Side-chain changes in a minibinder against a Sphingosinicella DUF35 domain-containing protein

The surface covered by the binder was a patch of β-strands on the DUF35 domain-containing protein from Sphingosinicella. Small and hydrophobic residues made up much of this patch, while the loops around it carried arginines and glutamates. All structures and effects on binding described here were inferred by computation, and none was observed experimentally.

Target sequence: MTIHLQTCTACGAHQYPERDLCRTCLSDALVRTENDGRGRLIAATTLHRSLEPDTALPLRIGTVALDADVRVIAFLGDGVQPGDRVALKAAADAEQNQVFTAEKDPADA

Starting minibinder, 76 residues: QHPFFDAGFFSDFKNLLNIMENVEDDYAIEILQIIKKKKFKKKKLKKLKKKLKKKPPDNRIIVKFMIAFIDWLLKN

The starting binder met the target mainly through helices 1 and 4, with additional contacts from its loops. Each round made one change to the parent sequence, meaning the best design up to that point.

Round 1. M20W improved predicted binding. Met20, in helix 1 of the binder, had made no consistent contact with the target, whereas the tryptophan just reached target Ile73. Binder Leu16 also came to rest against target Ile61. The larger ring may have helped to fill out the hydrophobic face that this helix presented to the strands. The change was carried forward.

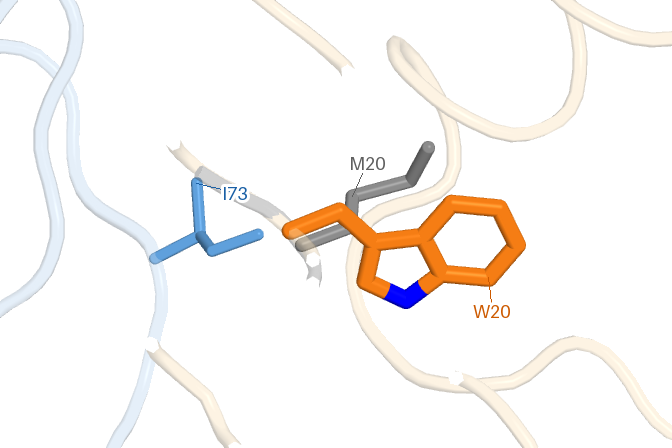
Close-up of M20W, with the old side chain in gray, the new one in orange and target Ile73 in blue. Each close-up shows one of several predicted models, with close polar atoms joined by dashes; the text follows the consensus of the predictions, so the two can differ.

Round 2. With I61V, in helix 4, predicted binding was essentially unchanged. The binder's isoleucine had lain against target Phe75, and the valine kept that contact while also meeting target Ile61. Elsewhere, binder Lys55 came close to target Arg19, another positive charge. Either branched hydrophobic residue appeared adequate here, and the parent sequence was kept.

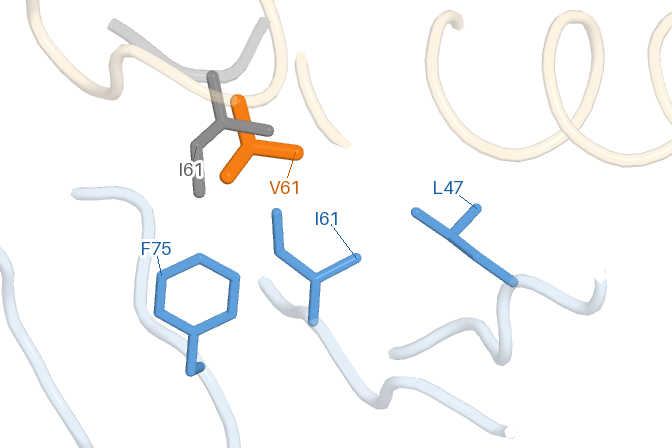
The binder's I61V change, shown with target Leu47, Ile61 and Phe75.

Round 3. The calculation was largely indifferent to N22S, in helix 1. Binder Asn22 had rested on target Thr63 and formed a backbone hydrogen bond with target Arg71. Serine preserved both interactions and added a hydrogen bond to Thr63. That bond brought no evident benefit, perhaps because it only replaced bonds to water, and the change was not adopted.

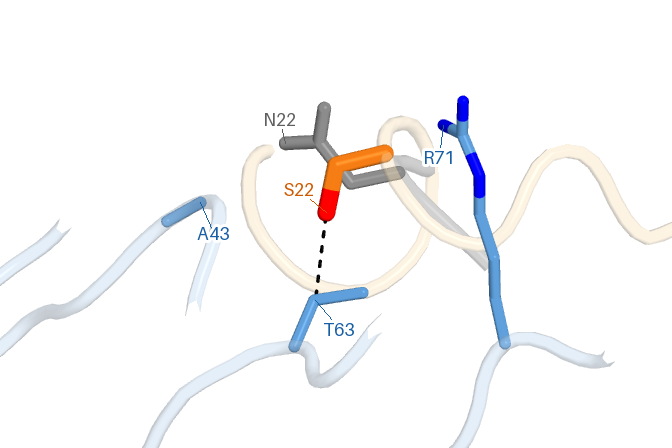
N22S beside target Ala43, Thr63 and Arg71.

Round 4. A68G gave a poorer predicted binder. The methyl group of Ala68, in binder helix 4, had sat against target Leu51, and glycine made no lasting contact in its place. Binder Phe65 also lost its contact with Leu51, and binder Glu24 its salt bridge with target Arg71. New contacts from binder Asp12 to target His48 and from binder Asp26 to target Arg19 did not compensate. Poorer cover of Leu51 and the low helix propensity of glycine were both plausible causes.

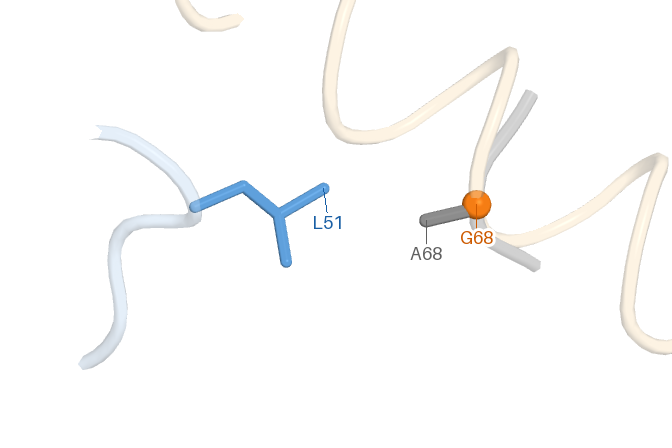
A68G and the neighboring target residue Leu51.

Round 5. D25N was predicted to impair binding. In the parent sequence, Asp25 lay in the loop after helix 1 and formed a salt bridge with target Arg19. The variant could not be placed reliably on the target, so its contacts were unknown. Because asparagine has nearly the shape of aspartate but no charge, loss of the ion pair was the likely explanation.

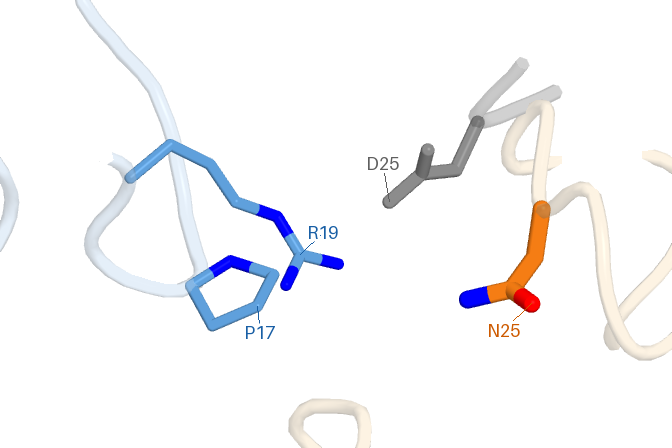
D25N laid onto the pose of the parent sequence, with target Pro17 and Arg19.

Round 6. Predicted binding was greatly reduced by I19N. From helix 1, binder Ile19 had nestled against target Ala43, Ala44, Thr45, Gly62 and Ile73, with a backbone hydrogen bond to Thr63. No dependable complex emerged with asparagine. An amide in this largely nonpolar site would probably give up its water without finding enough hydrogen-bonding partners in return.

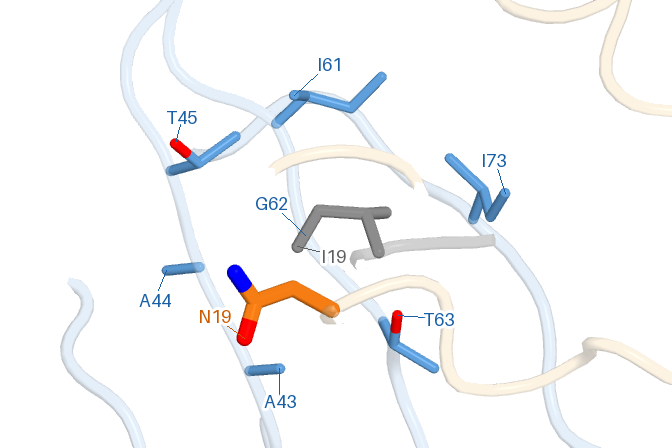
I19N superimposed on the earlier pose, among target residues including Ala43, Ala44, Thr45, Gly62 and Ile73.

Round 7. N15M was strongly disfavored by the calculation. Asn15, in binder helix 1, had both touched target Thr45 and hydrogen-bonded to it, while the methionine variant had no well-defined binding mode. A longer, nonpolar side chain may have fitted poorly beside the threonine, although the effects of size and polarity could not be separated.

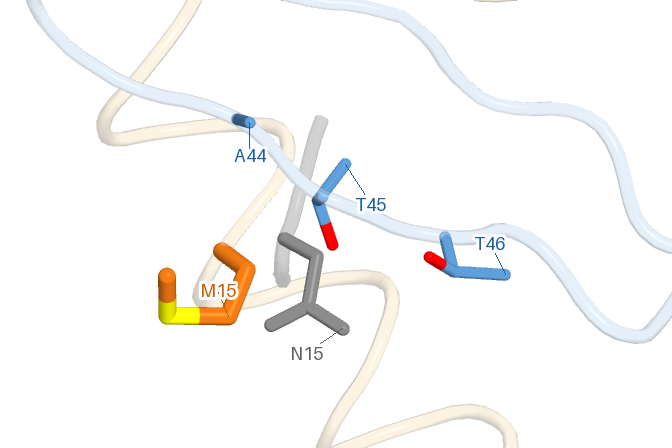
N15M next to target Ala44, Thr45 and Thr46.

Round 8. L16R produced a far poorer predicted binder. Binder Leu16, also in helix 1, had made hydrophobic contact with target Leu47 and Ile61. With arginine, the position of the binder became uncertain. Burying a long, charged side chain against these aliphatic residues was presumably too costly.

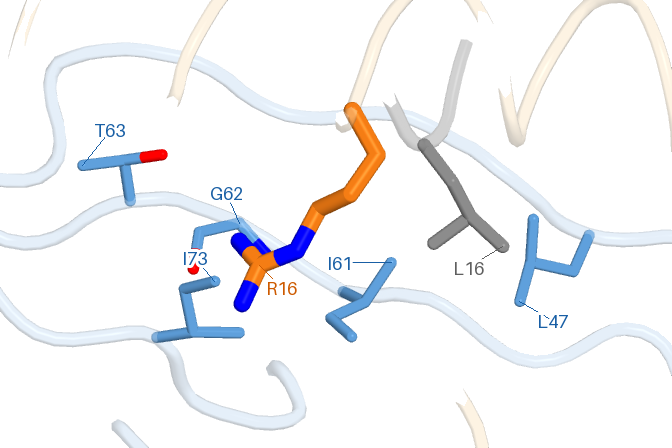
L16R overlaid on the earlier pose, with target Leu47, Ile61, Gly62, Thr63 and Ile73.

Round 9. D25S reduced predicted binding. Serine could not reproduce the salt bridge from the binder's loop residue Asp25 to target Arg19, and no trustworthy arrangement of the two chains was obtained. Two neutral polar residues of different sizes had now fared alike, which suggested that the negative charge itself mattered.

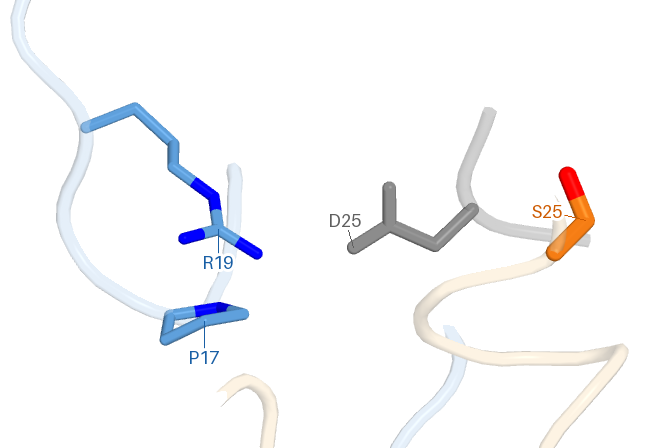
D25S placed on the pose of the parent sequence, near target Pro17 and Arg19.

Round 10. I19Y was predicted to impair binding severely. Binder Ile19 had fitted closely over the target strands around Ala44 and Gly62, and the tyrosine variant could not be positioned with any certainty. Its ring was probably too bulky for the space between helix and strands. Together with I19N, this pointed to limits on both size and polarity.

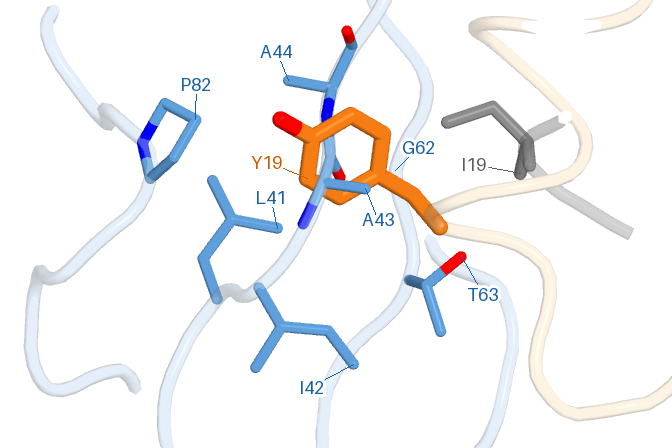
I19Y laid onto the earlier pose, with target residues including Ile42, Ala43, Ala44, Gly62 and Thr63.

Round 11. The calculation strongly disfavored A68E. The change put a carboxylate where the methyl group of binder Ala68 had met target Leu51, and the modelled complex was too uncertain for contacts to be assigned. Since glycine had also been disfavored, this helix 4 position seemed to suit a small nonpolar side chain, with added bulk and charge costing more than an empty space.

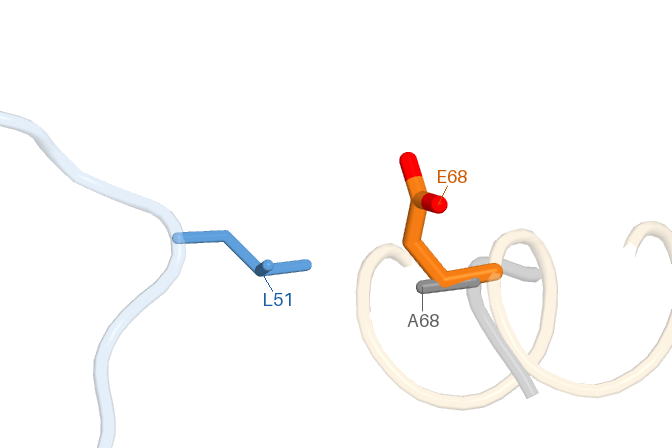
A68E shown with target Leu51.

Round 12. P3K left predicted binding about the same. Neither proline nor lysine made a persistent target contact from this loop near the binder's N-terminus, which probably explained the tolerance. Elsewhere, binder Asp58 gained a contact with target Pro17, and binder Ile62 lost one with target Ile73. The parent sequence still carried M20W alone.

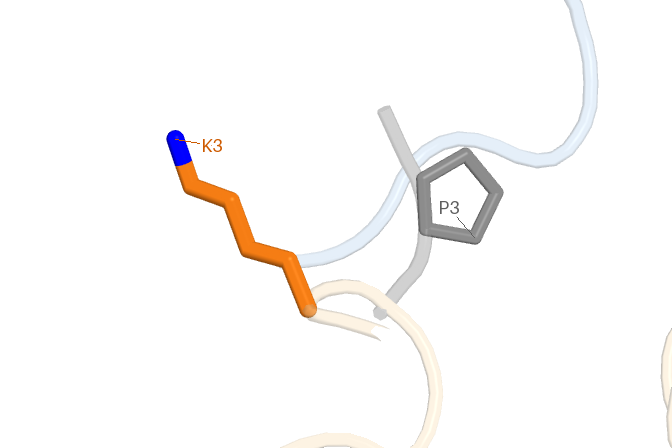
P3K with the old binder laid onto the new pose and no target residue near enough to be drawn.

Round 13. N59P greatly improved predicted binding. In the binder loop just before helix 4, proline lay against target Ile73, as asparagine had. Binder Asn15 lost its hydrogen bond to target Thr45, and binder Ile62 its contact with Ile73, so the contacts did not explain the gain. Proline may have stiffened the loop in a suitable shape at the start of the helix. The parent sequence became M20W/N59P.

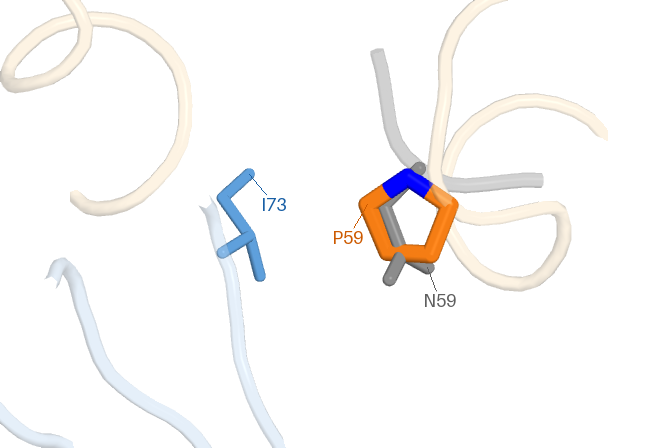
N59P beside target Ile73.

Round 14. D12A made the design a much poorer predicted binder. Asp12, in binder helix 1, had leaned on target Leu47 and hydrogen-bonded to the backbone of target His48 and Arg49. The alanine variant found no reliable placement. A methyl group cannot accept hydrogen bonds, so the change probably removed an anchor between this part of the helix and the target loop.

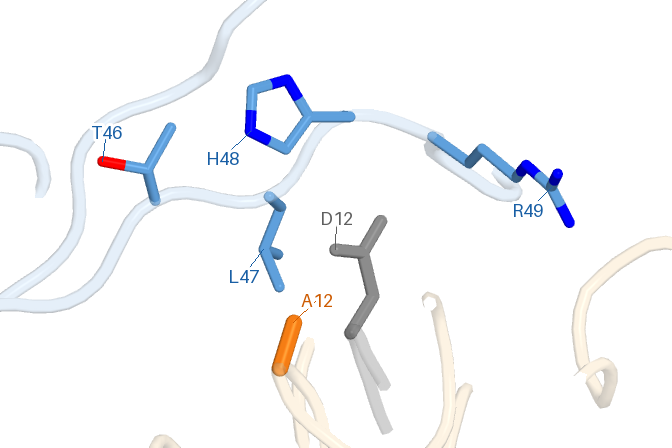
D12A with target Thr46, Leu47, His48 and Arg49.

Round 15. With G8I, predicted binding was sharply reduced. Binder Gly8, in helix 1, had only grazed target Arg49, and the geometry of the variant complex was left unresolved. The faint original contact said little about so large an effect, but a branched side chain may have lacked room where the helix passed the target loop.

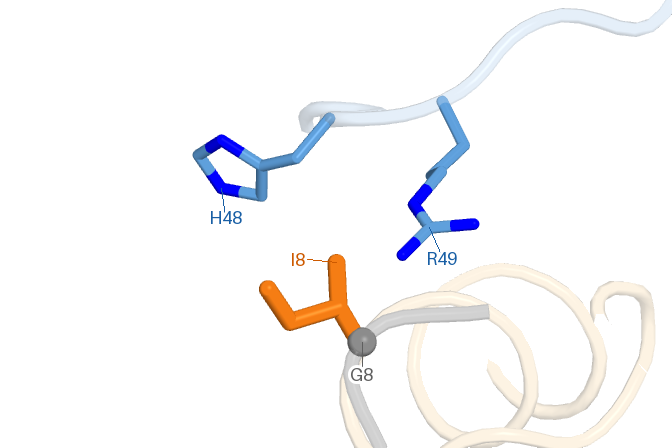
G8I near target His48 and Arg49.

Round 16. I19L was neither favored nor disfavored to any clear degree. The binder's leucine kept the contacts with target Ala43, Ala44, Thr45 and Gly62 and the backbone hydrogen bond to Thr63. It touched target Ile61 instead of Ile73, and binder Trp20 also parted from Ile73. Unlike asparagine and tyrosine, an aliphatic residue of the same size apparently served this site about equally well. Isoleucine was retained.

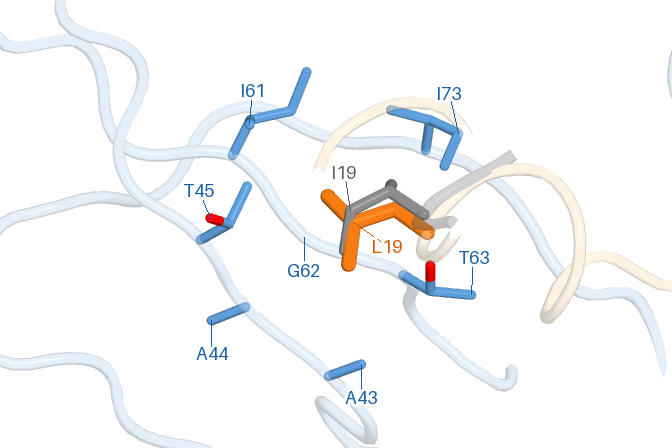
I19L among target Ala43, Ala44, Thr45, Ile61, Gly62, Thr63 and Ile73.

Round 17. V23T yielded a better predicted binder. At the end of binder helix 1, threonine rested against target Arg71 and Ile73 just as valine had, and the adjacent binder Glu24 gained a backbone hydrogen bond with target Arg23. Threonine keeps the branched shape of valine but exchanges a methyl for a hydroxyl, which may have suited this boundary between hydrophobic and charged surface. The change joined the parent sequence.

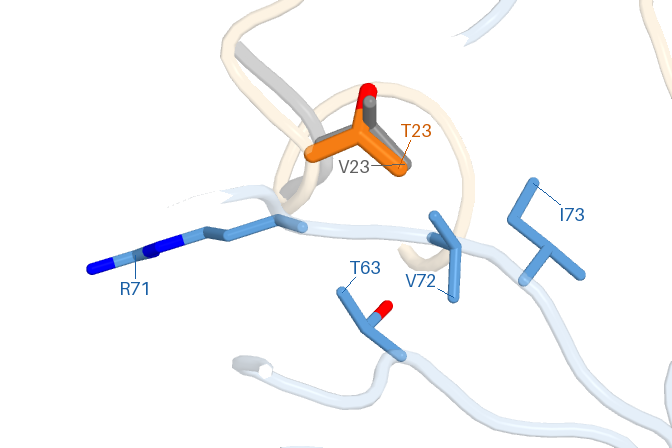
V23T with target Thr63, Arg71, Val72 and Ile73.

Round 18. K64N was predicted to impair binding greatly. From helix 4, binder Lys64 had lain along target Leu51 and Glu52 and formed a salt bridge with the glutamate. Asparagine offered only a hydrogen bond to Glu52, and was probably too short, as well as uncharged, to do the same work. Binder Lys55 also moved away from the similarly charged target Arg19, but any relief of repulsion did not offset the loss.

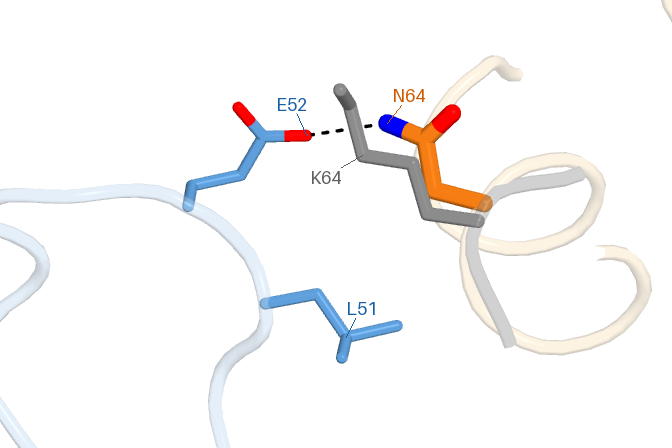
K64N alongside target Leu51 and Glu52.

Round 19. D58L was heavily disfavored by the calculation. In its loop, binder Asp58 had hydrogen-bonded to target Tyr16 and contacted both Tyr16 and Pro17, whereas leucine merely brushed target Gln96. Binder Pro57, Pro59 and Ile62 gained contacts with target Pro17, Phe75 and Ile61, respectively. However, binder Leu16 separated from target Ile61, and binder Glu24 lost its hydrogen bond with target Arg23. The aspartate may have held the loop in a position on which other contacts depended, and it was retained.

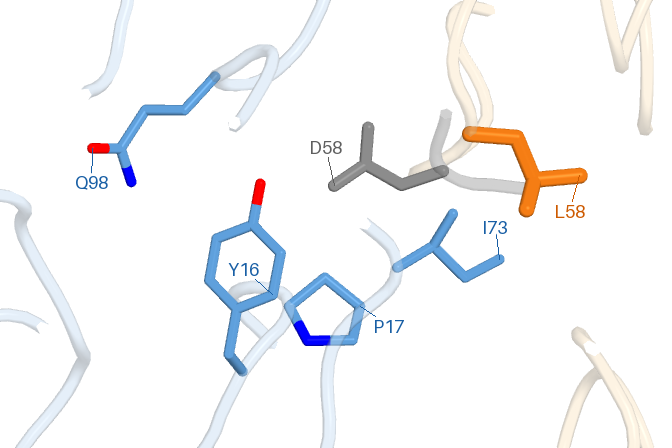
D58L with target Tyr16, Pro17, Ile73 and Gln98.

The best design overall was M20W/V23T/N59P. It was a far better predicted binder than the starting design, and its interface was modelled with confidence.

Final sequence: QHPFFDAGFFSDFKNLLNIWENTEDDYAIEILQIIKKKKFKKKKLKKLKKKLKKKPPDPRIIVKFMIAFIDWLLKN

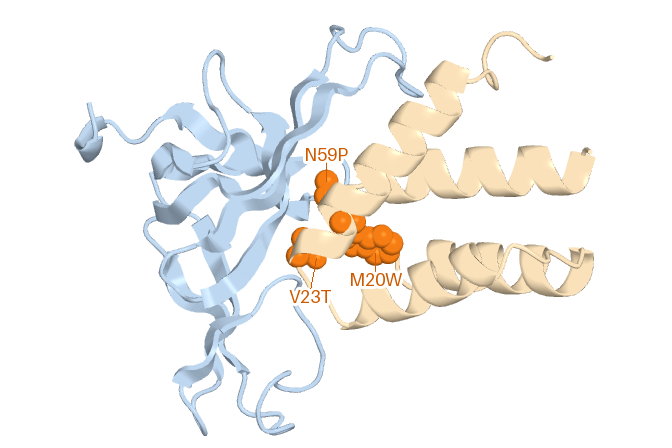
The whole final complex, with the target in pale blue, the binder in pale orange and the side chains that differ from the start as orange spheres.

Over the target strands, the predictions favored medium-sized aliphatic side chains on binder helix 1: leucine at position 16, against target Leu47 and Ile61, and isoleucine or leucine at 19, over target Ala43 to Thr45 and Gly62. Nearby, they preferred tryptophan at binder position 20, threonine at 23 and especially proline at 59, all next to target Ile73. Alanine at binder position 68 suited target Leu51.

Around this center, the predictions favored matched polar groups. These were binder Asp12 for the backbone of target His48 and Arg49, binder Asp25 for target Arg19, binder Asp58 for target Tyr16, and binder Lys64 for target Glu52. They argued against replacing these with the neutral residues tried, and against placing charge at binder positions 16 or 68, a polar or large aromatic residue at 19, isoleucine at 8, methionine at 15 or glycine at 68.